User: The target is TusC, a sulfurtransferase complex subunit from Gammaproteobacteria.

Target sequence: MATIAVILTNPPYGNTNASEGVEFALASTNYGHECSVFFVGTGVLQLMANQQPATQKHHAKQLKVMPFYDIEDCYACAASLLKHNISVDTVPIDIHPLTPDELRATLATFDHTVTF

Starting minibinder: SLEARFRRILEGLYAEMRAAMEELVRRGEGDENNVMDVLDEFIDRLAEILEAFEAANGVTSPEGKHRLRLVARPILQQMERLADETIAAHRAQ

Structure prediction before any mutation:
């Protein structure tokens, strides 16, 4: 068993990196790995309420299924949330905002990091 | 068993979702946006049921919680499949 940090840096639109990152996280837990997800930079745009169009609605729902796959530790860069005017109370999943220093320290505890 | 009781509850939830989806289609409202709204509602309800079931049955250990999530995953996958099928049928019209 390895601990994996999946770092999501892309918005839920424009390319498939956001969906690929979530799919990687979900698949990793099926192989017995412990996985946590980190929303950083423009990756915090995945956490916005009222996602449109329907493809972005689908992505938001995939985020909601992560706890059923034992991905309960989800983090977001607090500076990025502030920059994009995203309030923690409006996001569709439970997240732990981290300062940049806390983010660095938390990521250092993982065996592997993968960025999408 | 505890898992079997939980599964039966979730099978009931899925039956409710199927009925909601059928009604949506009957009203001519089976477009992707409406279907995804129904799916979103039922995913939220599944999460609420899981939390309530854990609390009511004293499930506090990581291992016990994991076993209940393993029960939930097939039902969640059925819900996602139902949504996909409904959208595909709508597009074929």
């Amino acid at each position: 068993m390895a601990t994996i940090a999946v770092i999501l840096t892309n918005p839920p639109y424009g390319n498939t990196n956001a969906s690929e990152g979530v799919e990687f996280a979900l698949a990793s837990t099926n192989y017995g790995h412990e996985c946590s997800v980190f929303f950083v930079g423009t990756g915090v745009l995945q956490l916005m309420a009222n996602q449109q169009p329907a493809t972005q609605k689908h992505h938001a729902k995939q985020l909601k299924v992560m706890p059923f796959y034992d991905i309960e530790d989800c983090y977001a860069c607090a500076a990025s949330l502030l920059k994009h005017n995203i309030s923690v109370d409006t996001v569709p999943i439970d997240i732990h905002p981290l300062t940049p220093d806390e983010l660095r320290a938390t990521l250092a505890t993982f065996d592997h990091t993968v960025t999408f | 068993s505890l898992e079997a009781r939980f599964r039966r509850i979730l099978e009931g939830l899925y039956a409710e979702m199927r009925a909601a989806m059928e009604e949506l289609v009957r009203r001519g409202e089976g477009d992707e946006n409406n279907v995804m709204d129904v799916l979103d509602e039922f995913i939220d309800r599944l999460a609420e049921i899981l939390e309530a079931f854990e609390a009511a049955n004293g499930v506090t250990s990581p291992e016990g919680k994991h076993r209940l999530r393993l029960v939930a995953r097939p039902i969640l996958q059925q819900m996602e499949r139902l949504a996909d099928e409904t959208i595909a049928a709508h597009r074929a019209q």

All structures and binding effects here are model predictions, and experiments might show otherwise.

What does the binder swap E54Q do?

Expert: It is predicted to bind more tightly and becomes the current lead. Neither side chain, on the binder's second helix, holds a steady target contact. Elsewhere, binder R69 gains a salt bridge to target D70 and binder A72 meets target F68, while binder M36 leaves target K61. Any benefit is presumably indirect.

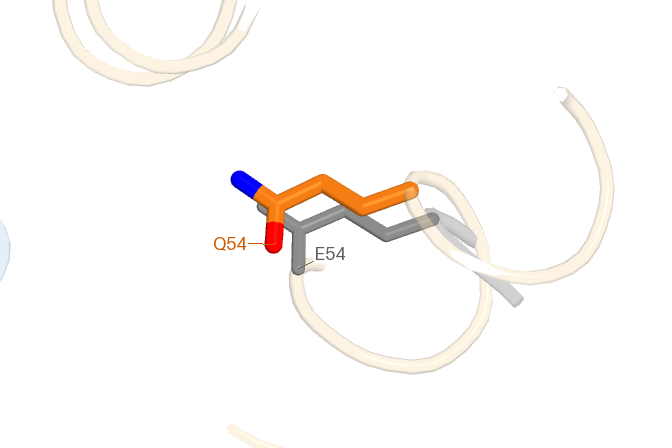
E54Q, with the old side chain gray and the new one orange; target residues, blue in close-ups, are too distant to appear. The close-ups each come from a single predicted structure, whose polar contacts are dashed; only those that persist from model to model count as bonds in the text.

User: What about D44S on the same helix?

Expert: Predicted binding is about the same, so the lead stays. A salt bridge to target K64 becomes a hydrogen bond, suggesting that a neutral polar partner is enough.

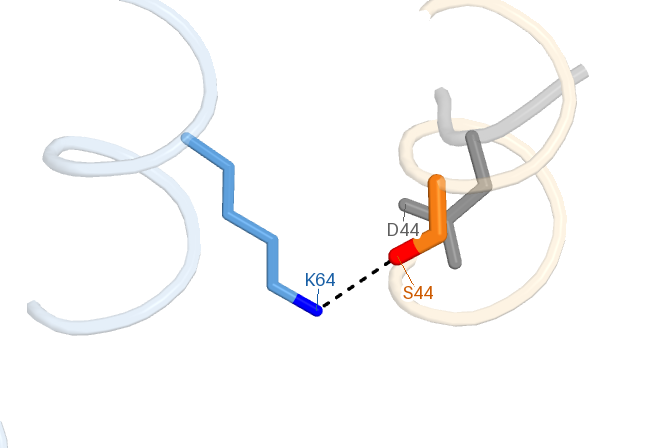
D44S beside target K64.

User: And reversing a charge with D40K?

Expert: This mutant comes out level in the prediction and is not kept. The lysine lies against target K64 in place of a salt bridge, and binder M36 regains target K61. Packing may offset the lost attraction.

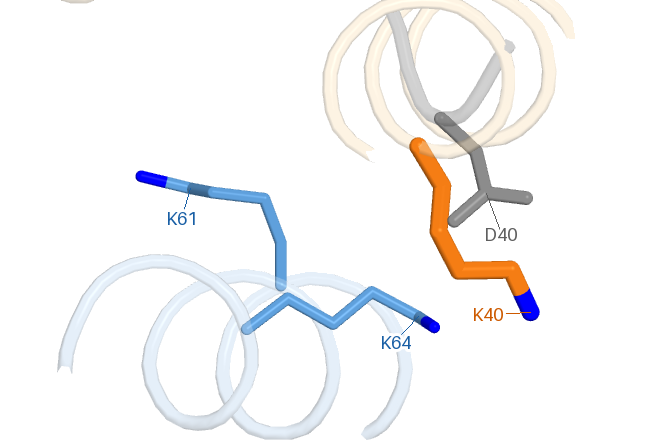
D40K with target K61 and K64.

User: How does H66K fare on the third helix?

Expert: It is predicted to bind far more weakly. The histidine hydrogen-bonds to target D70, whereas lysine only grazes D70 and E72. Positive charge apparently cannot replace a well-placed hydrogen bond.

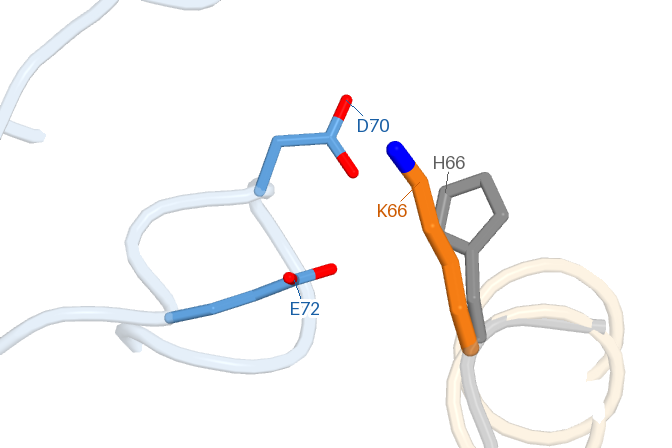
H66K near target D70 and E72, with the old binder overlaid on the new pose.

User: What happens with A47W on the second helix?

Expert: It comes out behind in the prediction. Alanine hardly reaches target F68, while tryptophan covers P67 and F68 and hydrogen-bonds to the K64 backbone. But binder D40 and D44 trade their salt bridges with K64 for other contacts, and binder E32 leaves target A54. The bulky ring may displace the helix.

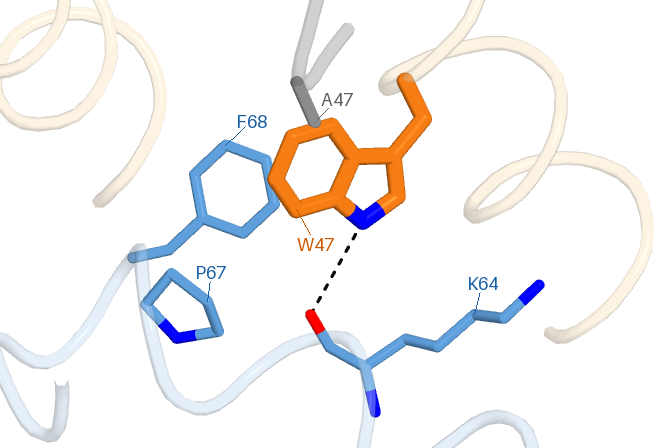
A47W with target K64, P67 and F68.

User: And K65M on the third helix?

Expert: Predicted binding is essentially unchanged, and the lead stands. The lysine only brushes target E72 and methionine finds no steady partner, so little seems at stake.

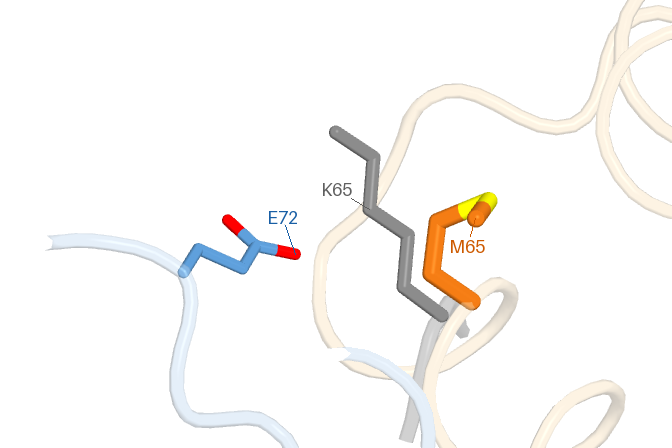
K65M near target E72.

User: What does R69M do on that helix?

Expert: It falls far behind in the prediction. The arginine hydrogen-bonds to the target's P67 backbone, rests against F68 and forms salt bridges with D70 and E72. Methionine cannot supply those polar bonds and makes only glancing contact. New contacts between binder M36 and target K61 do not compensate.

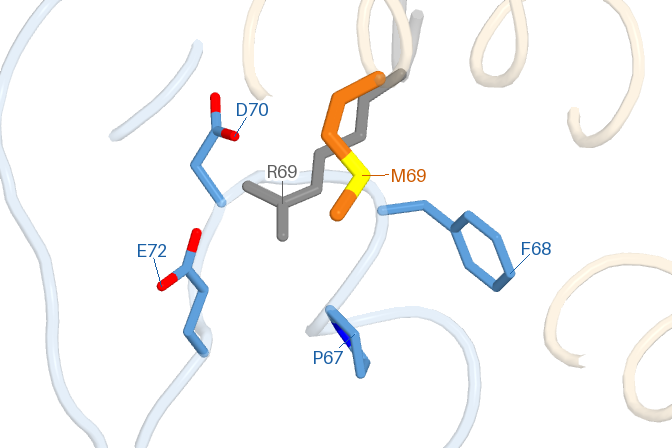
R69M with target P67, F68, D70 and E72.

User: And R69N?

Expert: It comes out about even with the current lead in the prediction, and is not adopted. Asparagine loses the salt bridges but keeps the target's P67 backbone bond and F68 contact, and hydrogen-bonds to D70. Binder R73 also gains a bond to target N30, while binder A72 leaves F68. Hydrogen bonding seems to matter more here than charge.

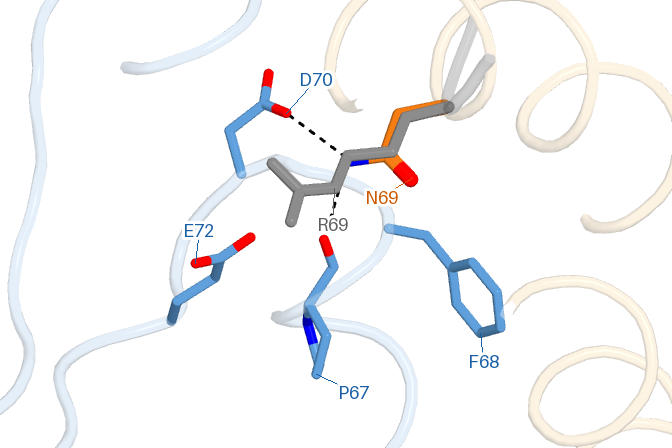
R69N with target P67, F68, D70 and E72.

User: What about R73M, one turn along?

Expert: The mutant is predicted to bind much more weakly. The arginine hydrogen-bonds to the target's F68 backbone, lies against its Y69 and pairs with D70. With methionine the complex has no reliable modelled arrangement, so blaming the lost polar bonds is an inference.

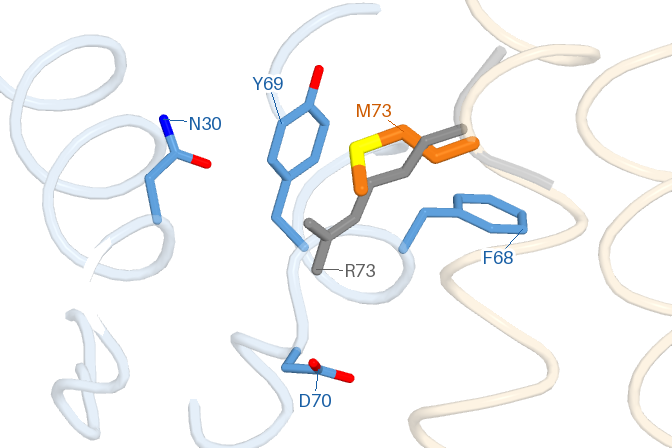
R73M with target N30, F68, Y69 and D70.

User: How does R69Y do?

Expert: The prediction puts it far behind. The binder cannot be placed with confidence, leaving no new contacts to interpret. A rigid tyrosine may be unable to reach both target P67 and D70 as arginine and asparagine do.

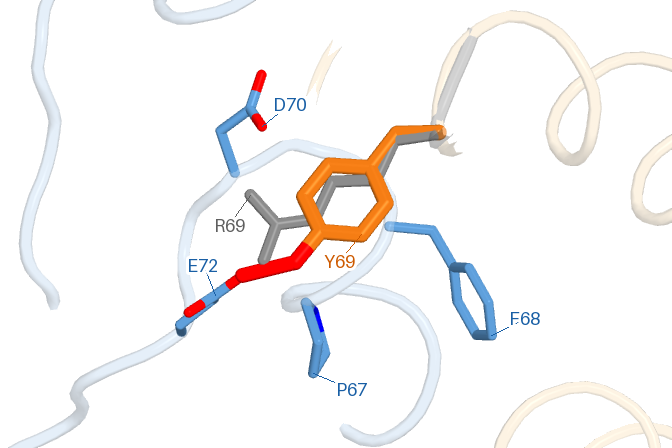
R69Y with target P67, F68, D70 and E72.

User: And R73L?

Expert: It is predicted to bind far more weakly. Leucine still touches target Y69 but loses the backbone hydrogen bond and the D70 salt bridge, and binder L50 and R69 slip off target F68. As with methionine, hydrophobic bulk alone seems insufficient.

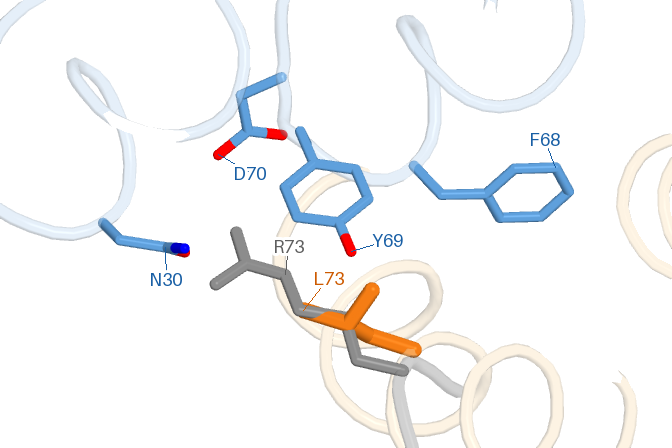
R73L with target N30, F68, Y69 and D70.

User: What does H66Y give?

Expert: This mutant comes out well behind in the prediction, by a large margin. Tyrosine rests on target D70 without the histidine's hydrogen bond, and binder R69 loses its hold on the target's P67 backbone and its packing against E72. Both replacements for H66 lose the D70 bond, which points to its importance.

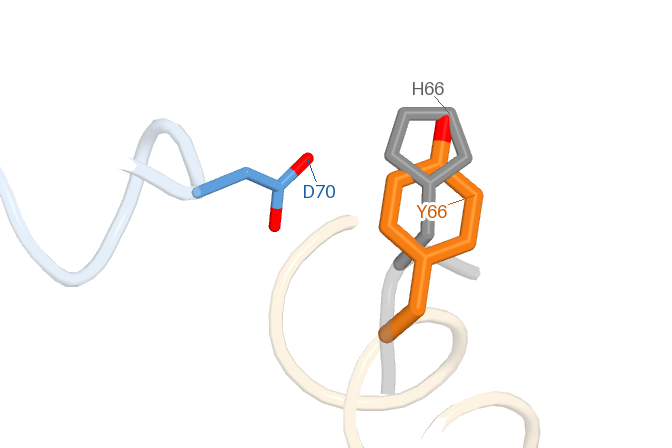
H66Y beside target D70.

User: What about A47K?

Expert: It is predicted to bind more tightly and becomes the current lead, carrying E54Q along. Where alanine barely meets target F68, lysine reaches P67 and forms a salt bridge with D94. Its flexible chain probably fills the space without the disruption seen with tryptophan.

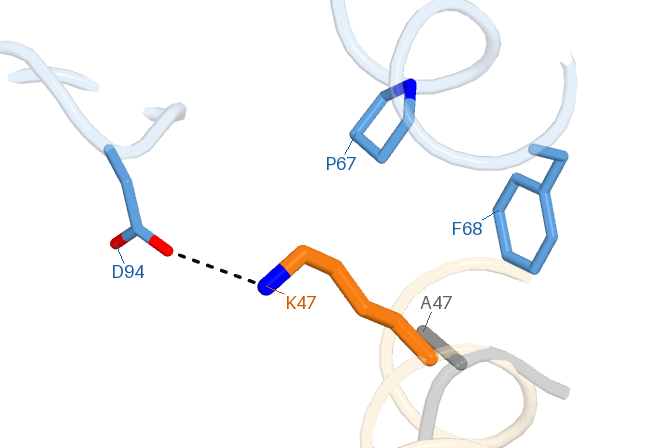
A47K with target P67, F68 and D94.

User: And D40L?

Expert: It comes out ahead in the prediction and joins the current lead. Leucine gives up the salt bridge to target K64 and nestles among K57, A60, K61 and K64. Binder I43 and D44 also pack against K64, and binder N33 hydrogen-bonds to K57. Lysines have long hydrocarbon stems, which probably suit leucine better than the charged aspartate or lysine.

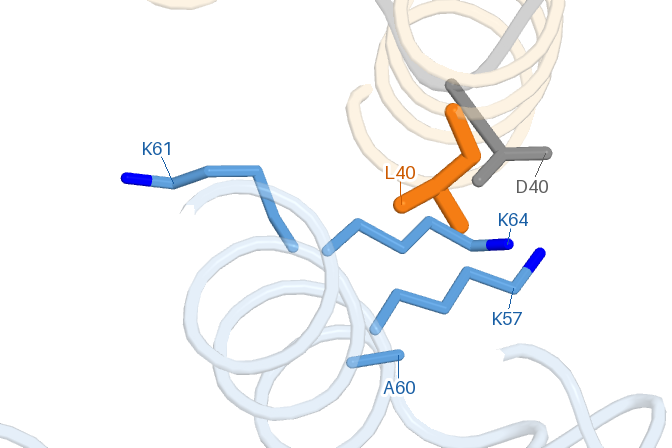
D40L among target K57, A60, K61 and K64.

User: How does L46E fare on the second helix?

Expert: It ties with the current lead in the prediction and is left out. Glutamate leans on target F68 as leucine does, perhaps through its own carbon stem.

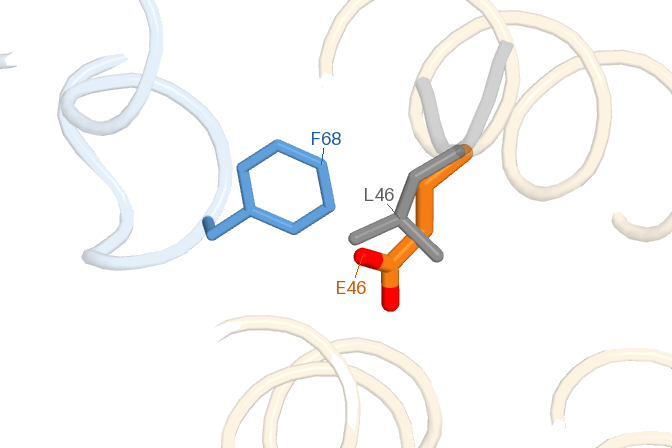
L46E beside target F68.

User: And K47L?

Expert: Predicted binding is much the same, so lysine stays. In the current lead it touches target P67 and F68; leucine keeps both contacts but loses the D94 salt bridge. Packing may therefore matter as much as charge here.

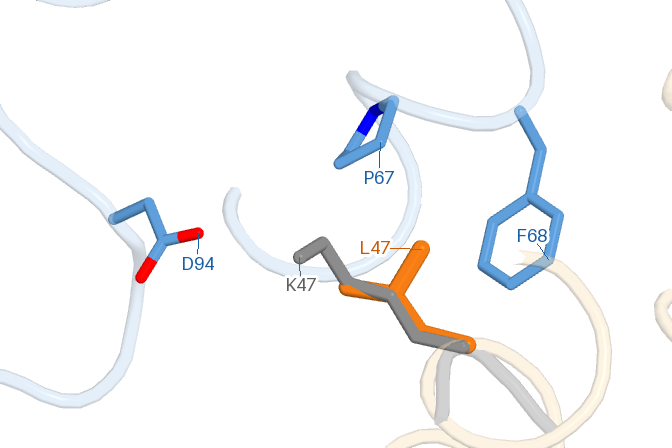
K47L with target P67, F68 and D94.

User: Which design is best overall?

Expert: The one combining E54Q, A47K and D40L. It comes out far ahead of the start in the prediction, with a confidently modelled interface.

Final sequence: SLEARFRRILEGLYAEMRAAMEELVRRGEGDENNVMDVLLEFIDRLKEILEAFQAANGVTSPEGKHRLRLVARPILQQMERLADETIAAHRAQ

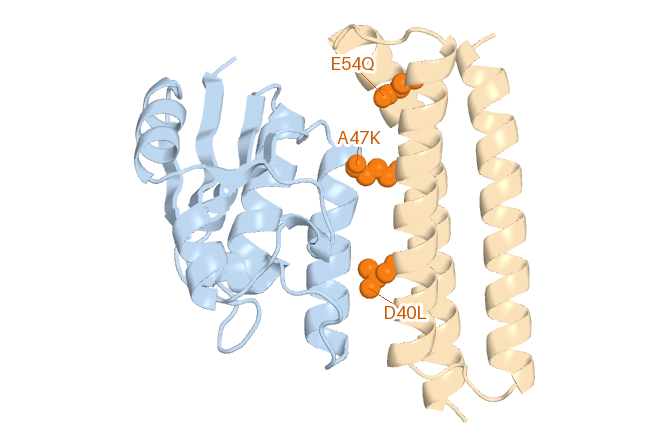
The whole final complex, with the target pale blue, the binder pale orange and the changed side chains as orange spheres.

User: What does this target want from a binder?

Expert: The predictions favor precise hydrogen bonding from the binder's third helix to target D70 and the backbone of P67 and F68. That means histidine at binder position 66, arginine or asparagine at 69, and arginine at 73. They strongly disfavor lysine or tyrosine at 66, methionine or tyrosine at 69, and methionine or leucine at 73.

On the second helix, they favor packing: leucine at 40 against the target's lysine stems, and lysine or leucine at 47 against P67 and F68, avoiding bulky tryptophan. Glutamine is preferred to glutamate at 54, though no direct contact explains it. Binder positions 44, 46 and 65 tolerate the swaps tried. Binder L50 and L76 also cover target F68, but their preferences are untested.